# Tuning an antibody against a bacterial biotin/lipoyl-binding carrier protein

The target is a bacterial biotin/lipoyl-binding carrier protein: MTEVKAELVGNVWKITAKPGDQVAEDDVLMILESMKMEIPVTAPRAGRVSEIRVKETEVVKEGQVLVVLE

The starting antibody Fv, numbered sequentially along each chain: VH: QVQLVQSGAEVKKPGSSVKVSCKASGYTFTSYPMHWVRQAPGQGLEWIGVISIRLDSAAYNQKFKGRATITADKSTSTAYMELSSLRSEDTAVYYCARDPYSTEPGVRQSYVWGQGTLVTVSS VL: QIQLTQSPSSLSASVGDRVTITCSASSSVKYIYWYQQKPGKAPKAWIYKTSKLASGVPSRFSGSGSGTDYTLTISSLQPEDFATYYCQQYDPYSSTFGGGTKVEIK

Predicted complex (target, then binder):
Amino acid sequence: MTEVKAELVGNVWKITAKPGDQVAEDDVLMILESMKMEIPVTAPRAGRVSEIRVKETEVVKEGQVLVVLE
Amino acid sequence: QVQLVQSGAEVKKPGSSVKVSCKASGYTFTSYPMHWVRQAPGQGLEWIGVISIRLDSAAYNQKFKGRATITADKSTSTAYMELSSLRSEDTAVYYCARDPYSTEPGVRQSYVWGQGTLVTVSS
Amino acid sequence: QIQLTQSPSSLSASVGDRVTITCSASSSVKYIYWYQQKPGKAPKAWIYKTSKLASGVPSRFSGSGSGTDYTLTISSLQPEDFATYYCQQYDPYSSTFGGGTKVEIK
């Protein structure tokens, strides 16, 4: 089980992964916006998405868990 | 096939400006940020900046802030980099390069570079 | 702004040699990207996210490292590998390149 965390403060613009998705390493799971730039959040390894812990438009903090992979 | 085609070589006088174009084809233009990089003769690569085409928002290497302007025209799928107050040190090949990370899900990472545009600044 | 220092700036080597080049960052970075460039041509993506080979890159190439210290290694140098290699870091707001390492025929 792997927690995918925000690396900086931003807001969630688009969540592209869904619970149950099988993702490969480096697949884009969501896009954050920070200081008018797009920040991809990518899978650190292959796995199945078990949880999406945030919603689009939500502001996230550095270290906040965004996605849980099985 | 993905392609970035840049405008032709330019010769400029010090103090003037240059605007280099980069026309994209073969992919969804707004789904990838576009970078600009230059290389002076015999020297290494130097990052100028990046534009999020979707957000119409650019970020710049501090060295070029105030002189470089990066823009995009969605209707023509063309990115631009303008550099003002040119000096002889600005003589370089200027490249556009597509960011590998798409804002579209499931797209494979791939770096794509334009062919380069030589800008020569001489008196 | 993060500075990247590549070592050596150039090297001469023979076909079949093991070659290692380094990229040191002024502060910790998450990933390093490597590019190969031949004279008169645009750079080509070579290694992304520190250790992953770009499409078409031969398996004799490898990348490793973490924190501030990263390497690109060629296990057995081939004639087509003579080129200049650049490391790059970027974060959402900026990027920098190393100064390059030119690999030449001895």

All structures and binding outcomes here are computed predictions, untested by experiment.

## Around the target's M37, E38 and I39

The first design combines heavy-chain V50I + light-chain P92F. The valine grazes target M37, and the proline rests against target I39. Predicted affinity increases, and both replacements enter the running best. The isoleucine still only brushes M37, while the phenylalanine covers target I39 and P40. That broader nonpolar contact may help, though the two effects cannot be separated here.

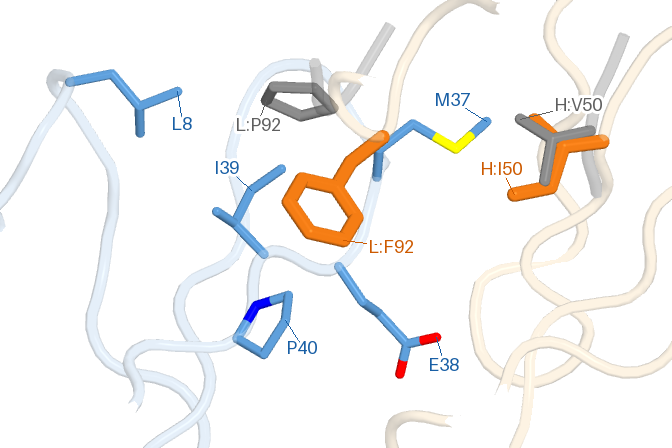
Light-chain P92F + heavy-chain V50I, with old side chains gray, new ones orange, and target L8 and M37 through P40 blue. In every panel, a dashed line is a polar contact in that particular model; only those that persist from model to model count as bonds in the text.

Heavy-chain S52N replaces a serine that hydrogen-bonds to target E38. The design scores below the running best. Asparagine keeps the bond and presses against E38, while light-chain K49 loses its packing against target D26. Perhaps the larger side chain nudges the antibody out of position.

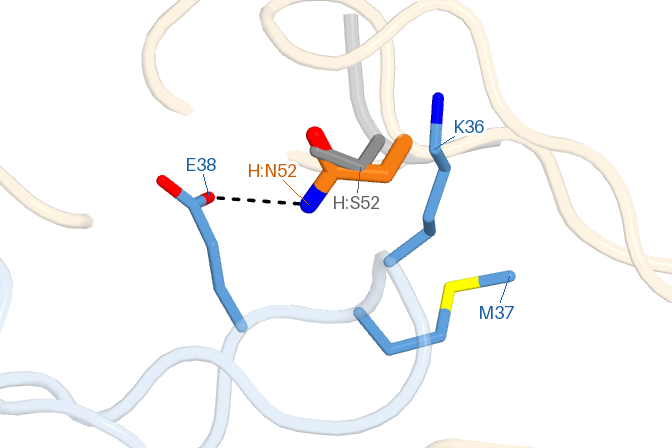
Heavy-chain S52N beside target K36, M37 and E38.

Next comes heavy-chain T103R + light-chain Y93E. The threonine touches target W13 and I31. The tyrosine lies against target L8, S34, M35, M37 and I39, and hydrogen-bonds to the side chain and backbone of S34. The pair is computed to be unfavorable. Arginine retains only I31, and glutamate just skims M35. Charged groups may suit these largely nonpolar surfaces poorly, but either replacement could be responsible.

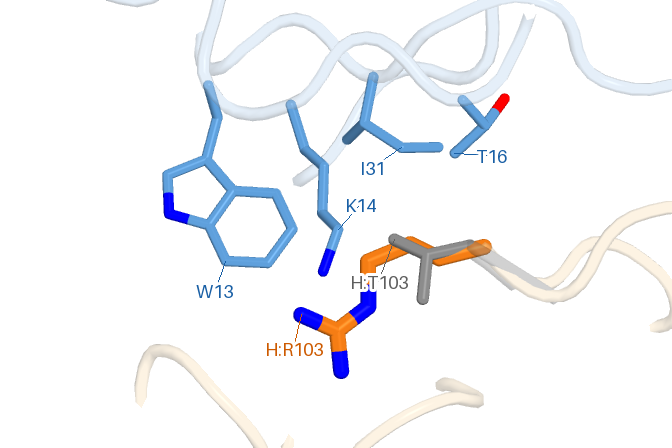
Heavy-chain T103R with target W13, K14, T16 and I31.

Light-chain Y93S exchanges that same tyrosine, with its broad footprint around target S34, for a small polar residue. Predicted affinity is about unchanged. Serine makes only glancing contact with target M35 and M37, so the contacts alone do not explain the result. Possibly the tyrosine carries a cost that cancels its packing benefit. It stays in the running best.

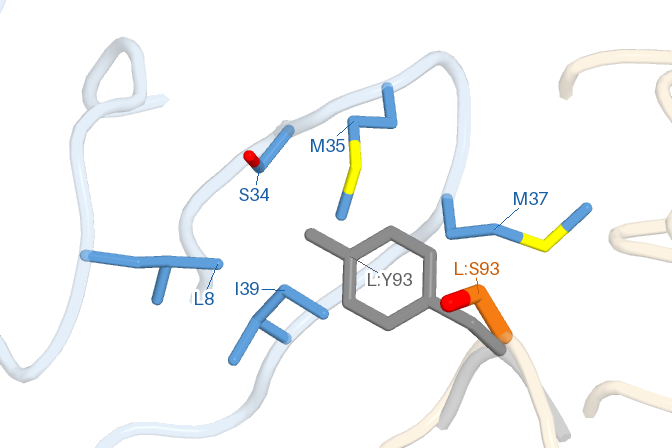
Light-chain Y93S with target L8, S34, M35, M37 and I39.

Heavy-chain P33N alters a CDR-H1 proline that only brushes target E38. The result is a predicted loss. Asparagine engages E38 no better, and contacts shift elsewhere, with heavy-chain L55 leaving target E33. The loop may be giving up proline's rigidity for no new interaction at this position.

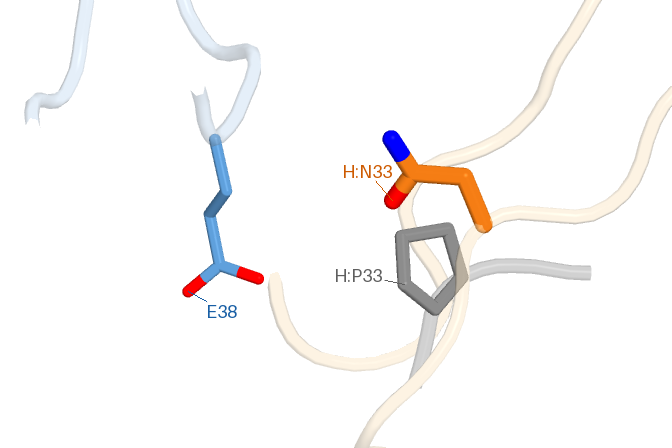
Heavy-chain P33N near target E38.

## CDR-H2 and the patch around target D26

Heavy-chain S57I + light-chain Y93S again removes the tyrosine at target S34, along with a serine that sits against target K36 and hydrogen-bonds to its backbone. Predicted affinity decreases sharply. No reliable binding pose emerges, so the new contacts are unknown. Since Y93S alone is neutral, suspicion falls on S57I or the combination: an isoleucine side chain cannot make that hydrogen bond.

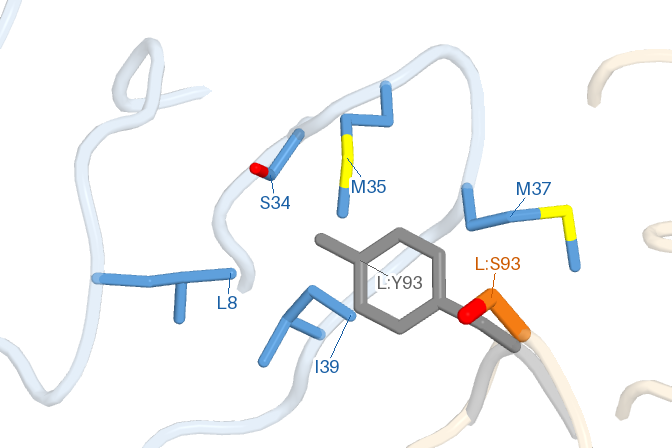
Light-chain Y93S from this pair, with target L8, S34, M35, M37 and I39.

Heavy-chain S52K + light-chain Y48R introduces two positive charges. The serine hydrogen-bonds to target E38, and the framework tyrosine lightly touches target D26. This design scores far below the running best. Lysine reaches target M37 and the E38 backbone, and arginine forms a salt bridge with D26, but heavy-chain T103 loses target W13. Crowding at heavy-chain position 52 would fit the S52N result, although the arginine may also contribute.

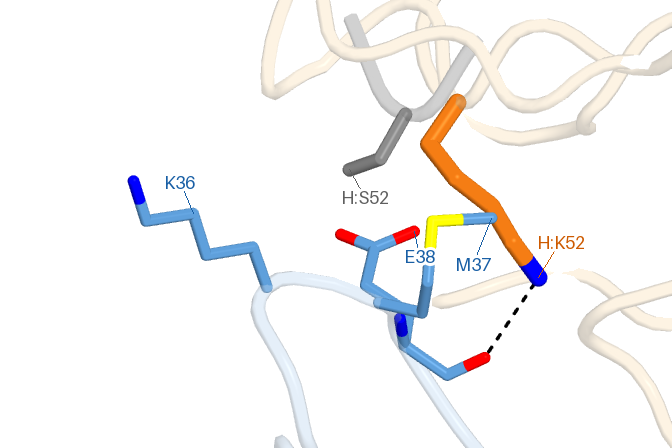
Heavy-chain S52K beside target K36, M37 and E38.

Light-chain K49N replaces a lysine that lies against target D26, forms a salt bridge with it and hydrogen-bonds to target T42. The design scores level with the running best, which keeps its lysine. Asparagine makes just a hydrogen bond to D26. The salt bridge may be worth little overall, since pairing charges means stripping water from them.

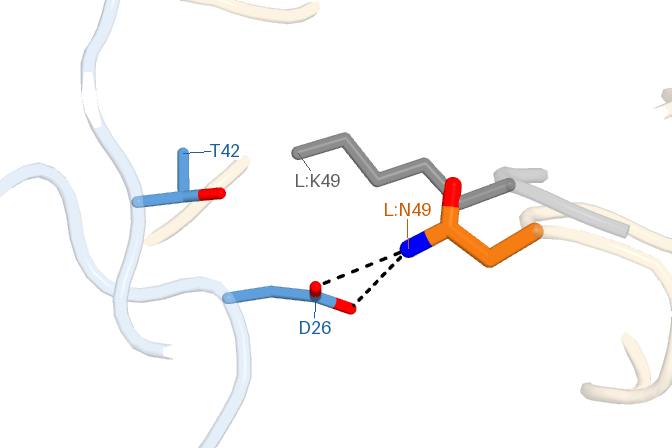
Light-chain K49N with target D26 and T42.

Heavy-chain R54W + S57E changes CDR-H2 in two places. The arginine leans on target W13 and E38 and forms salt bridges with E33 and E38, while the serine holds the backbone of target K36. A large predicted loss follows. Tryptophan touches target W13 and K14 but cannot pair with the acids, and glutamate meets K36 without the backbone bond. Removing a positive charge and adding a negative one near an acidic patch is a plausible cause, though the share of each is unknown.

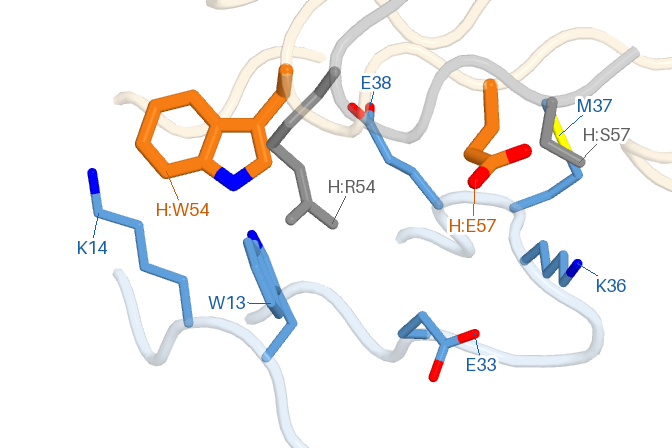
Heavy-chain R54W + S57E with target W13, K14, E33, K36, M37 and E38.

## CDR-L3

Light-chain Y93F removes only the hydroxyl from the tyrosine that hydrogen-bonds to target S34 and covers its nonpolar neighbors. The replacement is computed to be favorable and joins the running best. Phenylalanine keeps the packing against target L8, S34, M35, M37 and I39 without the hydrogen bonds. Burying the hydroxyl may cost more than those bonds repay, which would also explain why serine can match tyrosine.

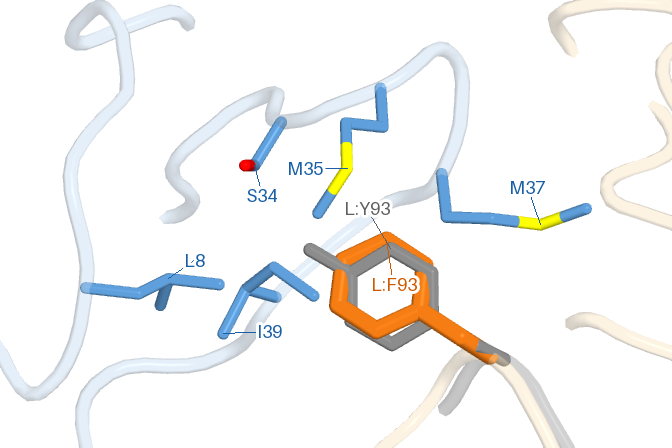
Light-chain Y93F with target L8, S34, M35, M37 and I39.

Light-chain F92I swaps the ring lying on target I39 and P40 for a branched side chain. Predicted affinity decreases. Isoleucine touches target L8 and I39 but misses P40, and neighboring light-chain F93 loses I39. The ring seems better shaped to span this surface and support its neighbor.

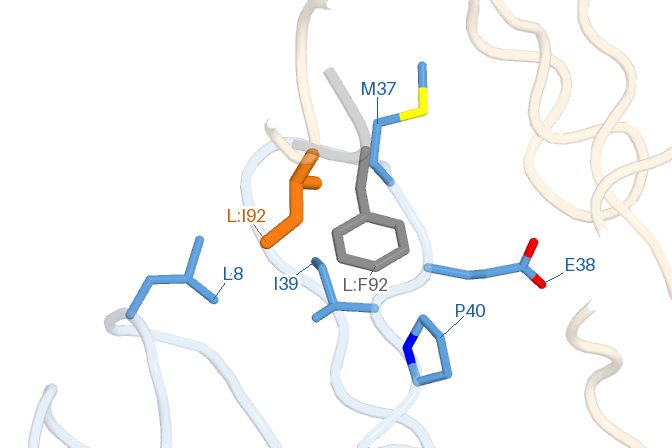
Light-chain F92I with target L8 and M37 through P40.

Light-chain D91N neutralizes an aspartate that has no lasting contact with the target. The change is computed to be neutral and is not carried forward. Asparagine does not engage the target either, so this charge probably matters little.

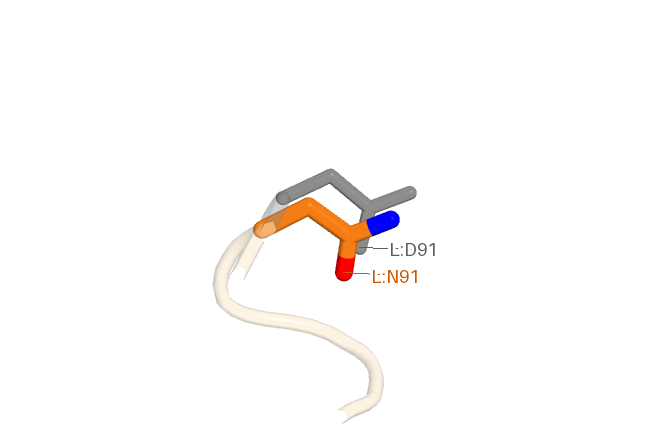
Light-chain D91N, with no target residue close enough to draw.

## The loops facing target M37, E38 and E7

Heavy-chain P33Q revisits the proline at the edge of target E38. It brings a large predicted gain and becomes part of the running best. Glutamine lies against E38 and hydrogen-bonds to its backbone. Heavy-chain Y101 also gains contact with target D26 and V28, including a hydrogen bond to D26. Glutamine is one methylene longer than asparagine, which likely lets it reach a partner the shorter amide misses.

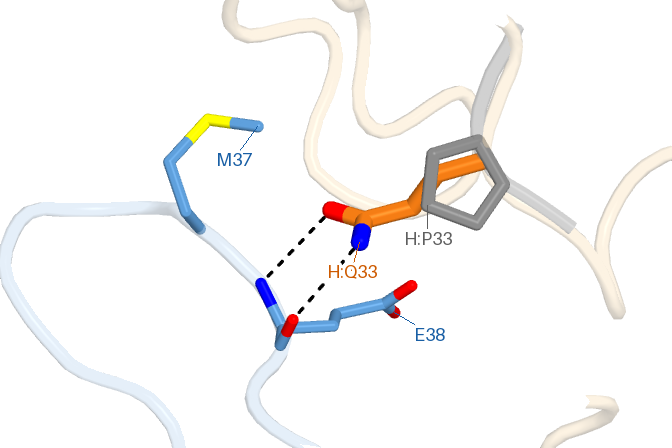
Heavy-chain P33Q beside target M37 and E38.

In heavy-chain I50Y + light-chain K30H, the outgoing isoleucine now sits against target M37, and the lysine against target E7. The pair is computed to be strongly unfavorable. Tyrosine still meets M37, but histidine scarcely reaches E7. Among other shifts, heavy-chain Y101 loses target D26 and V28. Extra bulk beside M37 or less positive charge beside E7 could be the cause.

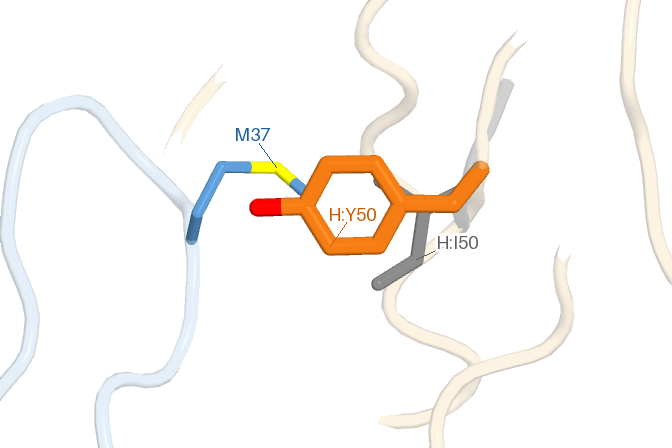
Heavy-chain I50Y next to target M37.

Heavy-chain A58I enlarges an alanine that grazes target M37. Predicted affinity holds about steady, and the alanine stays. Isoleucine gains no firmer contact with M37, though light-chain Y31 picks up a hydrogen bond to target E7. The added bulk probably lies outside the interface.

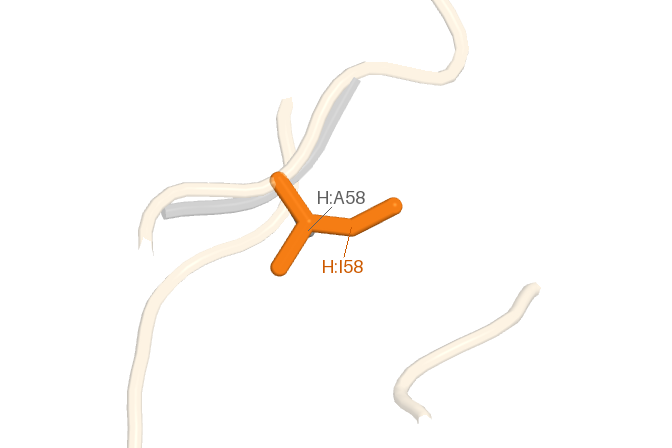
Heavy-chain A58I, with no target residue close enough to draw.

Light-chain Y31D + F93I replaces two aromatic residues. The tyrosine brushes target E7, and the phenylalanine covers target L8, S34, M35, M37 and I39. Predicted affinity decreases steeply. Aspartate finds no stable partner, isoleucine keeps only M35 and M37, and heavy-chain Q109 loses a hydrogen bond to target D26. Reduced packing and repulsion from E7 are both plausible contributors.

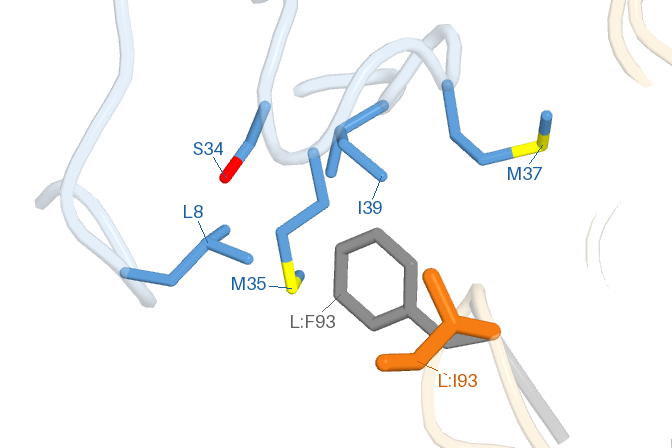
Light-chain F93I with target L8, S34, M35, M37 and I39.

## The whole interface

The best design overall carries heavy-chain P33Q + V50I and light-chain P92F + Y93F. It scores far above the starting antibody, and its interface is predicted with confidence.

Its sequence: VH: QVQLVQSGAEVKKPGSSVKVSCKASGYTFTSYQMHWVRQAPGQGLEWIGIISIRLDSAAYNQKFKGRATITADKSTSTAYMELSSLRSEDTAVYYCARDPYSTEPGVRQSYVWGQGTLVTVSS VL: QIQLTQSPSSLSASVGDRVTITCSASSSVKYIYWYQQKPGKAPKAWIYKTSKLASGVPSRFSGSGSGTDYTLTISSLQPEDFATYYCQQYDFFSSTFGGGTKVEIK

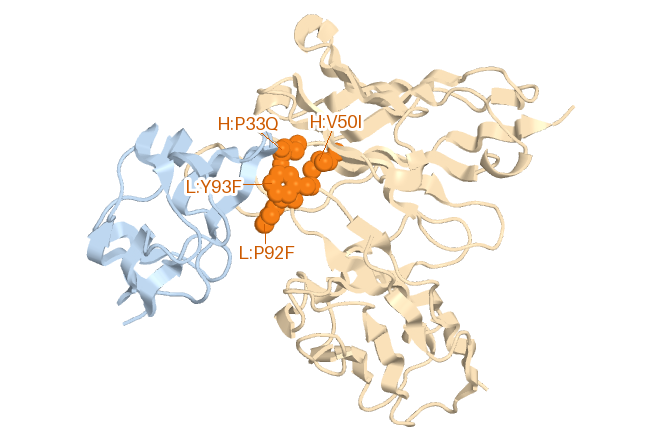
The final complex, with the target pale blue, the antibody pale orange and the replaced side chains as orange spheres.

The predictions favor a binder that grips the target from E33 to P40 with both nonpolar and polar groups. On the nonpolar side, they prefer phenylalanines at light-chain 92 and 93, covering target L8, M35, M37, I39 and P40. On the polar side, they favor glutamine at heavy-chain 33, long enough to reach the backbone of target E38, and a small serine at heavy-chain 52.

Paired replacements give less direct support for keeping heavy-chain R54 by target E33 and E38, heavy-chain S57 at the target K36 backbone, and heavy-chain I50 against target M37. Light-chain 49 and 91 and heavy-chain 58 tolerate the replacements tried.

The predictions argue against added bulk at heavy-chain 52, a short amide at heavy-chain 33 and isoleucine in place of the ring at light-chain 92. More tentatively, they disfavor charges on the nonpolar patches and new acidic residues near the target's own.